Interviewer: The target is small ribosomal subunit protein uS7c, with this sequence: MSRRGTAKKKTAKYDPLCRSRLVNMLVNRMMKHGKKSLAYQIFYRAGIDIKQKTEKNPISVLRRAIIRVTPKVVVKTRRKKGKKGKTYKVPIEIKLPQGILLAIRWLLGASRKRSGTNMASQLSSELIDAASKKRGKAIRKKEETHRMAEASRTFAHFR

The starting minibinder is: MPSEKAKNLIDELEALFAKAQELDKEEDNVTSEEHDKHEEEMSKVSRRALKVAKELKKEMAKQ

Computed backbone of the complex, before any changes:
């Protein structure tokens, strides 16, 4: 007698969603001391919606969204020692690993601020817009950051 | 010495950076309903800052 009545699939190691580095990074950032399986279910449901609306592979849509949202430069606030009110904006070149993490953070933040009934539908909508010409909220955040960084670079040069 | 025009552009750019900092502080506290208006304001500030910075670069290049 078999200890198991039916064949079991091994899922985690060979599942395309589990093997996607970008999906793992997104899911890890989505977790808030909860189980990773719940965050993974949210992305899975978002992926179904993405596939239905675009007819594209949800992992490809995620990759394109991350690429378009990834900043090359950010602005950091620095403070002069001792006195309040004296702060400066400094442009900081950002390396690709840190830029990807920031893009994921912005995509999740933008998703949470969208109107909608649940996080999966909000995430789906943000990813589709970020990957397309329709510019999502995260792309707007990246563009604002780049404009301020460019302005601060010029200002620093002439101050 | 920077020209009067350059001094005015520097002052405006500093004010725009201060405004952007205020908008960044507020972003964490806005609701989903308020977020679109907040985004519009930040977009205006960032576009103006870039324009002013480009004008400053041109003005300083006249030296």
């Amino acid at each position: 007698m078999s200890r198991r009545g039916t064949a079991k699939k091994k899922t985690a190691k060979y599942d395309p969603l589990c093997r996607s580095r970008l999906v793992n990074m997104l899911v890890n950032r989505m977790m808030k001391h909860g189980k990773k399986s719940l965050a993974y279910q949210i992305f899975y449901r978002a992926g179904i919606d993405i596939k239905q609306k675009t007819e594209k592979n949800p992992i490809s849509v995620l990759r394109r969204a991350i690429i378009r949202v990834t900043p090359k430069v950010v602005v950091k606030t620095r403070r002069k020692k001792g006195k309040k009110g004296k702060t400066y904006k400094v442009p900081i070149e950002i390396k690709l690993p840190q830029g990807i993490l920031l893009a994921i953070r912005w995509l999740l933040g933008a998703s949470r601020k969208r109107s909608g009934t649940n996080m999966a539908s909000q995430l789906s909508s943000e990813l589709i817009d970020a990957a397309s010409k329709k510019r999502g909220k995260a792309i707007r955040k990246k563009e604002e950051t780049h404009r301020m960084a460019e302005a601060s670079r010029t200002f620093a040069h002439f101050r | 010495m920077p020209s009067e025009k350059a001094k005015n552009l520097i002052d405006e750019l500093e004010a725009l950076f201060a405004k952007a900092q205020e908008l960044d502080k507020e972003e964490d506290n806005v609701t989903s309903e308020e977020h679109d208006k907040h985004e519009e304001e930040m977009s205006k500030v960032s576009r103006r800052a870039l324009k002013v910075a480009k004008e400053l670069k041109k003005e300083m290049a006249k030296q």

Designer: All the structures and outcomes here are computed predictions, with no experimental measurement behind them.

Interviewer: The first step is L13S/K54V, with one substitution in each binder helix. What happens?

Designer: It is a far poorer predicted binder, with no reliable placement on the target. Binder Leu13 originally rests against target Phe155, while binder Lys54 only grazes target Glu150. Losing leucine's hydrophobic contact is the likelier cause, though the substitutions come together. The starting design stays.

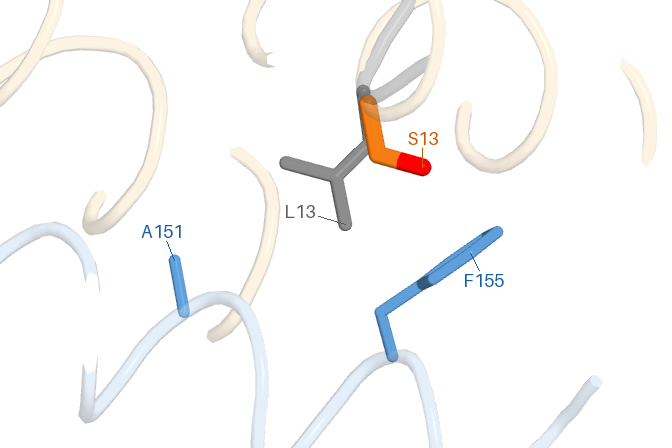
L13S, laid onto the earlier design's pose, with the old side chain gray, the new one orange, and target Ala151 and Phe155 blue. Each close-up shows one of several predicted models, with close polar atoms joined by dashes; the description keeps to bonds found in a majority of the models.

Interviewer: What about V30M/M42A, in the loop and helix 2?

Designer: That gives a better predicted binder, which becomes the best design so far. Binder position 30 brushes target Lys113 as either valine or methionine. Shortening binder Met42 reduces its packing against target Glu144 to a light touch. These contacts don't explain the gain.

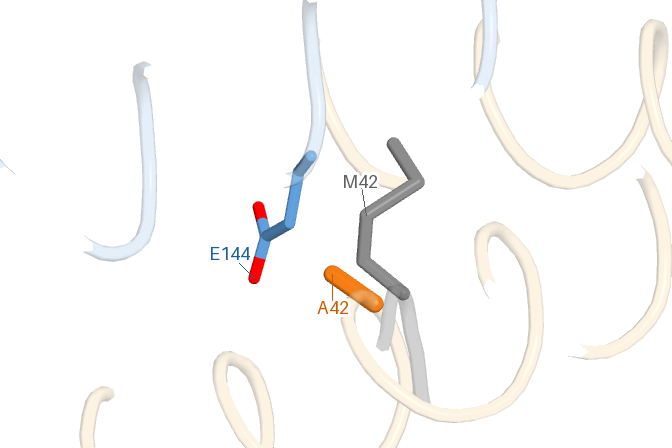
M42A beside target Glu144.

Interviewer: With those carried forward, how does E39F/S46A fare in helix 2?

Designer: The result is a much poorer predicted binder. Binder Phe39 lies against target Lys137 and Arg140 but cannot keep glutamate's salt bridge to that lysine. Binder Ala46 preserves serine's packing but loses its hydrogen bond to target Arg147. Either polar loss could matter, since these basic side chains favor oxygen partners.

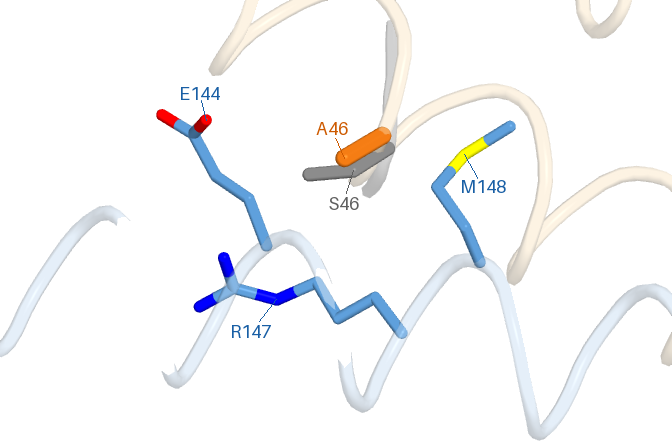
S46A among target Glu144, Arg147 and Met148.

Interviewer: And L13K/L56H, which changes both helices?

Designer: This too is a far poorer predicted binder. Binder Lys13 still meets target Phe155 and adds a hydrogen bond to target Thr154, but it brings a charge to an aromatic patch. Binder His56 loses leucine's contact with target Phe158 and finds no stable replacement. This patch probably prefers the nonpolar leucines.

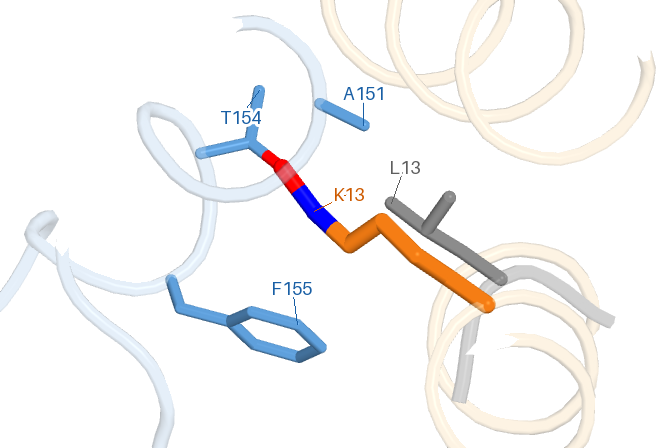
L13K near target Ala151, Thr154 and Phe155.

Interviewer: What does H35Y/S46D do in helix 2?

Designer: It makes a much poorer predicted binder, without a dependable pose. Beforehand, binder His35 leans on target Lys113 and hydrogen-bonds to target Lys137, while binder Ser46 nestles against target Glu144, Arg147 and Met148. Aspartate could be repelled by that glutamate, or tyrosine could be too bulky for histidine's place.

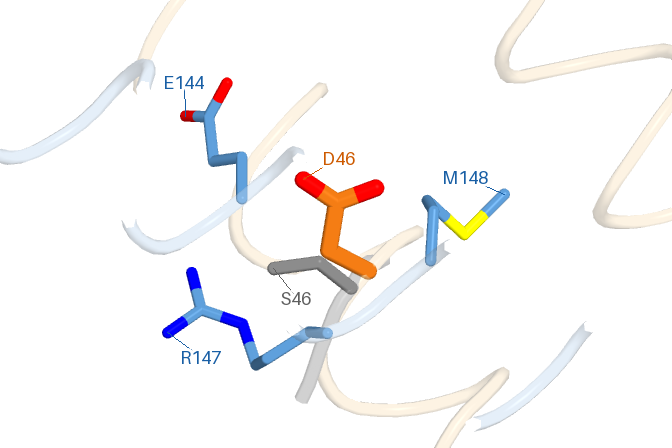
S46D with target Glu144, Arg147 and Met148.

Interviewer: How about D36Y alone, in the same helix?

Designer: The variant is a poorer predicted binder. Binder Asp36 forms a salt bridge with target Lys137, whereas tyrosine makes no lasting contact. The hydrogen bond from binder His35 to that lysine also disappears, suggesting that aspartate helps organize a small polar network.

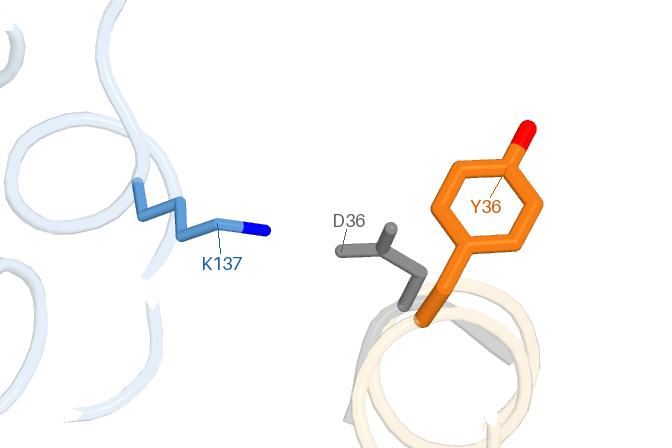
D36Y beside target Lys137.

Interviewer: Over in helix 1, what comes of F17Y?

Designer: Predicted binding is about the same, so phenylalanine stays. Binder Phe17 sits against target Lys89, Met148, Ala151 and Ser152. Tyrosine fills much the same site and hydrogen-bonds to the backbone of target Met148 and Ser152. Those bonds may only repay the cost of taking its hydroxyl out of water.

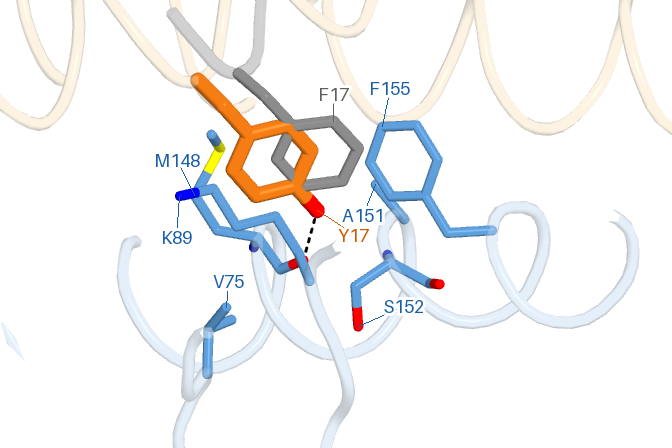
F17Y among target Val75, Lys89, Met148, Ala151, Ser152 and Phe155.

Interviewer: And A20Y, a turn further along?

Designer: This is a better predicted binder and becomes the best design so far. Binder Ala20 contacts only target Met148. Tyrosine keeps that contact while reaching target Glu144, packing against it and forming a hydrogen bond. A ring tipped with a hydroxyl seems well matched to a site where nonpolar surface adjoins a carboxylate.

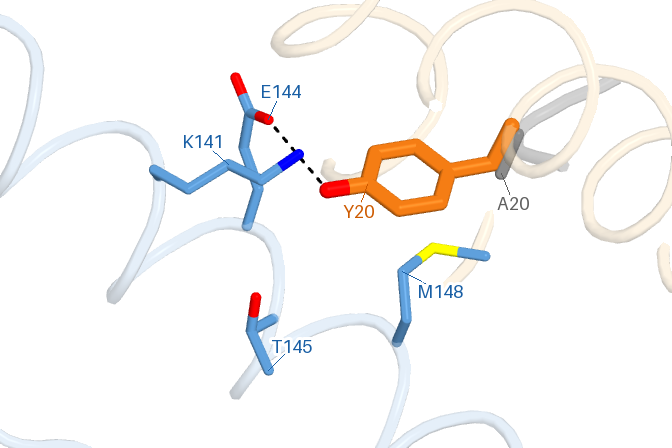
A20Y with target Lys141, Glu144, Thr145 and Met148.

Interviewer: Building on that, what does M60A do near the end of helix 2?

Designer: It leaves predicted binding essentially unchanged and isn't kept. Alanine touches target Phe158 as binder Met60 does, so the long side chain appears dispensable.

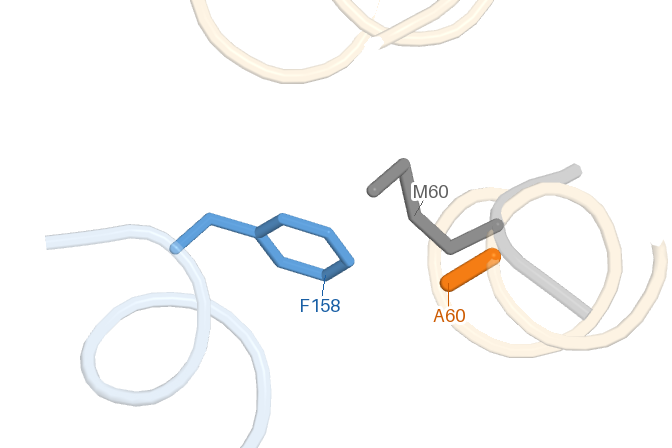
M60A beside target Phe158.

Interviewer: What about E14Y in helix 1?

Designer: It is a comparable predicted binder, and binder Glu14 stays. Both side chains lie against target Phe155. Offering an aromatic neighbor another ring brings no evident benefit here.

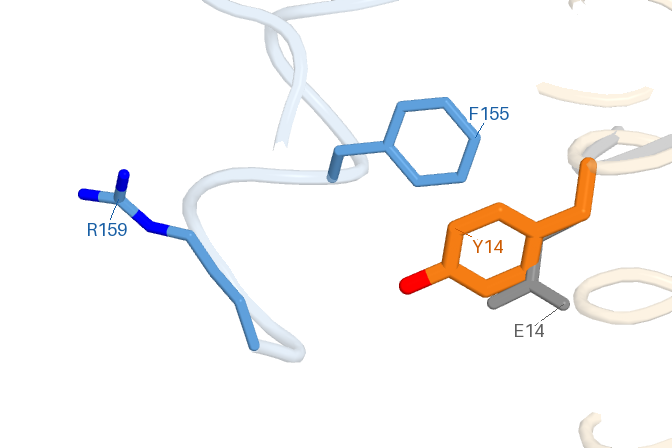
E14Y near target Phe155 and Arg159.

Interviewer: How does L16I/Y20I, also in helix 1, turn out?

Designer: That step yields a poorer predicted binder. Binder position 16 only skims target Met148 either way. Binder Ile20 retains packing with that methionine but gives up tyrosine's packing and hydrogen bond with target Glu144. That loss is the likelier explanation, although isoleucine's branching near the backbone could also make the helix less stable.

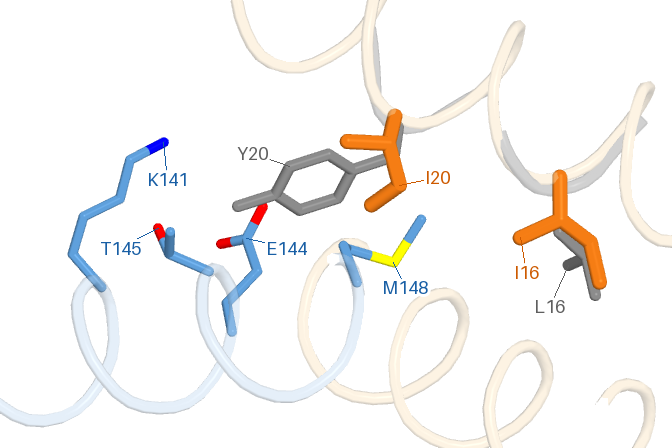
Y20I and L16I with target Lys141, Glu144, Thr145 and Met148.

Interviewer: And I10K/A53V, one in each helix?

Designer: The predicted binder is neither better nor poorer, so neither is kept. Binder Ile10 scarcely reaches target Phe158, while lysine lies along target Phe155 and Phe158 and hydrogen-bonds to the latter's backbone. Binder Val53 extends alanine's contact with target Ala151 to target Thr154 and Phe155. The added contacts bring no clear advantage.

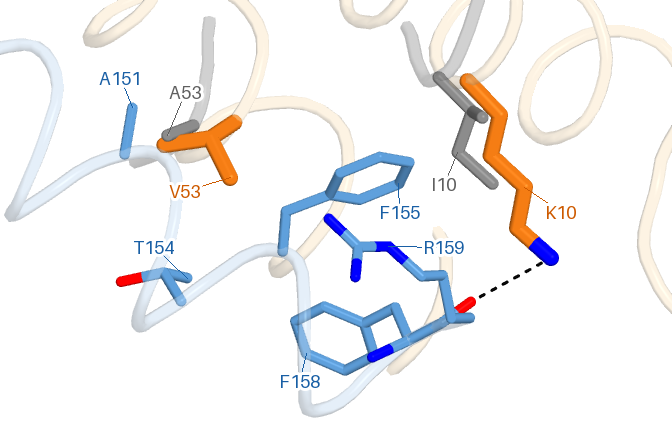
A53V and I10K with target Ala151, Thr154, Phe155, Phe158 and Arg159.

Interviewer: What happens with Y20A/S46E?

Designer: It is a far poorer predicted binder, and no trustworthy pose emerges. Binder position 20 loses the tyrosine that reaches target Glu144, but an earlier best design manages with alanine there and differs only in having serine at 46. That points to binder Glu46, which probably crowds serine's snug site and puts negative charge beside target Glu144.

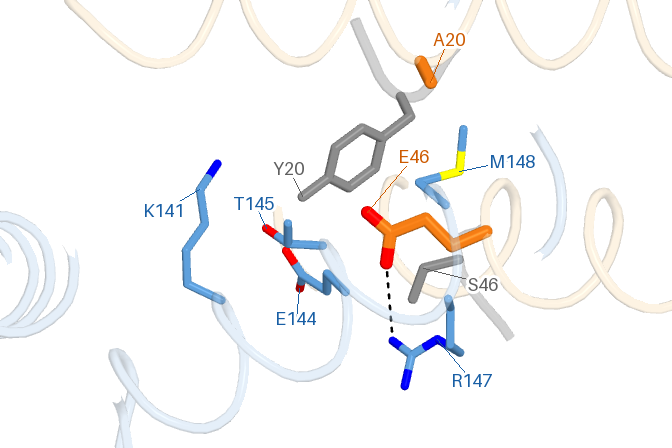
S46E and Y20A with target Lys141, Glu144, Thr145, Arg147 and Met148.

Interviewer: How about E39Q/A42M in helix 2?

Designer: The pair gives a better predicted binder, now the best design so far. Binder Gln39 trades glutamate's salt bridges with target Lys137 and Arg140 for a hydrogen bond to the lysine's backbone, still packing against both. Unlike a carboxylate, its amide can donate a hydrogen bond. The restored binder Met42 lightly touches target Lys141 and Glu144, and binder Ser43 gains a hydrogen bond to that glutamate. Neither substitution can take the credit alone.

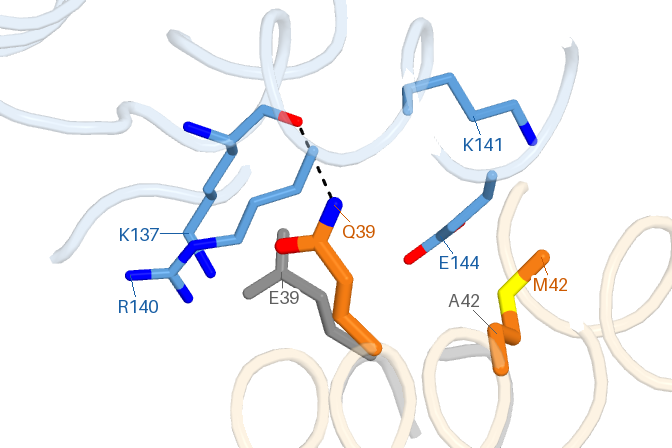
E39Q and A42M with target Lys137, Arg140, Lys141 and Glu144.

Interviewer: From there, what does I10T/S43E do?

Designer: Predicted binding stays about level, and the pair is set aside. Binder Thr10 loosens isoleucine's contact with target Phe158. Binder Glu43 forms salt bridges with target Arg135 and Arg140, but replaces serine's hydrogen bond to target Glu144 with a close approach of like charges. Gains and losses may cancel.

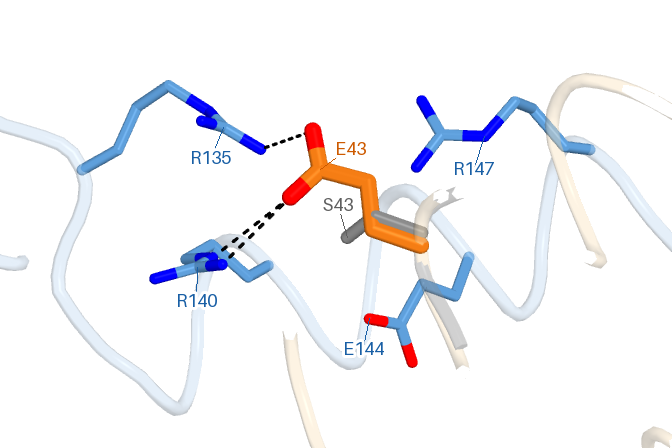
S43E among target Arg135, Arg140, Glu144 and Arg147.

Interviewer: And L16D/M60V?

Designer: It is a similar predicted binder, so nothing carries forward. Binder Asp16, like leucine, only grazes target Met148, and binder Val60 keeps methionine's contact with target Phe158. Tolerance of so different a residue at 16 strengthens the suspicion that L16I/Y20I suffers from losing tyrosine.

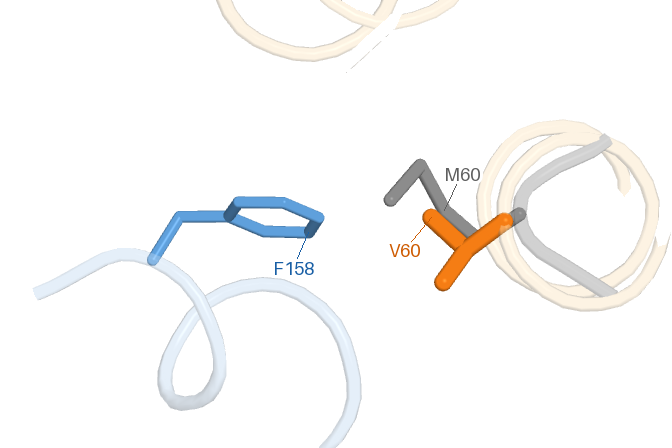
M60V beside target Phe158.

Interviewer: What comes of R47Y/M60Y in helix 2?

Designer: Again predicted binding hardly moves, and neither is retained. Binder Tyr47 removes arginine's positive charge from beside target Arg147 and hydrogen-bonds to it, while binder Tyr60 still meets target Phe158. The exchange looks favorable, so the contacts don't account for the flat result.

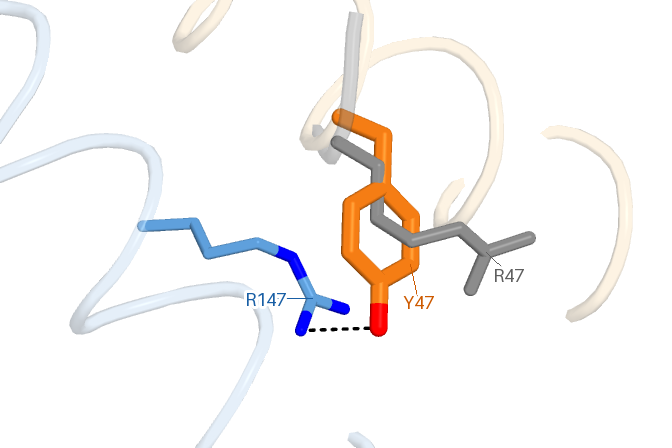
R47Y beside target Arg147.

Interviewer: How does F17S/Q39D fare?

Designer: It is a much poorer predicted binder. Binder Phe17 fills a site lined by target Val75, Lys89, Met148, Ala151 and Ser152, which serine hardly reaches. Binder Asp39 makes a salt bridge with target Lys137 but loses glutamine's backbone hydrogen bond and its packing against target Arg140. Emptying the aromatic ring's site is a plausible main cause, though the shorter side chain at 39 may contribute.

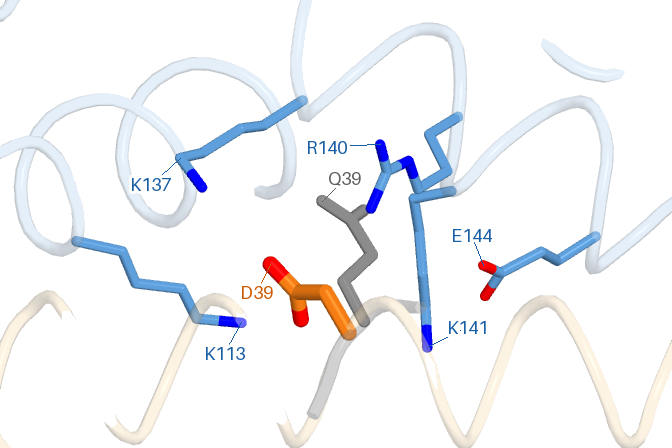
Q39D with target Lys113, Lys137, Arg140, Lys141 and Glu144.

Interviewer: Which design is best overall?

Designer: The one carrying A20Y/V30M/E39Q, with methionine back at position 42. It is a far better predicted binder than the start, and its interface is modelled with confidence. Its sequence is: MPSEKAKNLIDELEALFAKYQELDKEEDNMTSEEHDKHQEEMSKVSRRALKVAKELKKEMAKQ

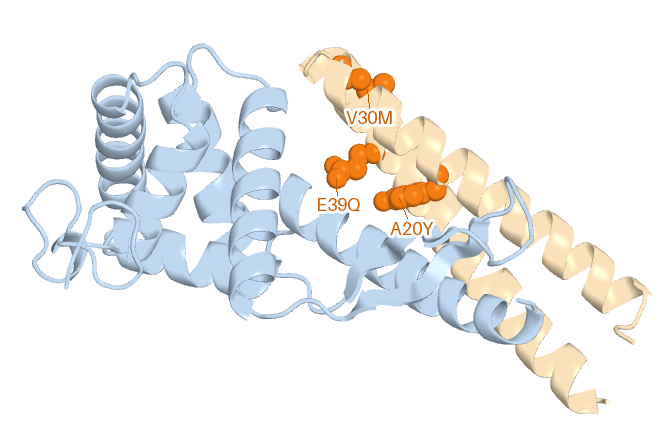
The whole final complex, with the target pale blue, the binder pale orange, and the side chains of A20Y/V30M/E39Q as orange spheres.

Interviewer: So what does this target want from a binder?

Designer: The predictions favor nonpolar packing along the target helix from Met148 to Phe158. That means an aromatic ring at binder position 17 and, judging from paired substitutions, leucines at 13 and 56. Tyrosine at binder position 20 spans target Met148 and Glu144, and is the only gain isolated by a single substitution.

Around the target's charged residues, they favor polar partners. Binder Asp24 and Glu27 pair with target Lys141, while binder His35, Asp36 and Gln39 gather around target Lys137. Binder position 46 appears to need a small, neutral side chain such as serine that can hydrogen-bond to target Arg147.

Binder positions 10, 14, 16, 43, 47, 53 and 60 tolerate the substitutions tried, without benefit. The predictions argue against tyrosine at 36 and, with the caution that paired changes require, against acids or alanine at 46, serine or lysine at 13, a small residue at 17, and phenylalanine at 39.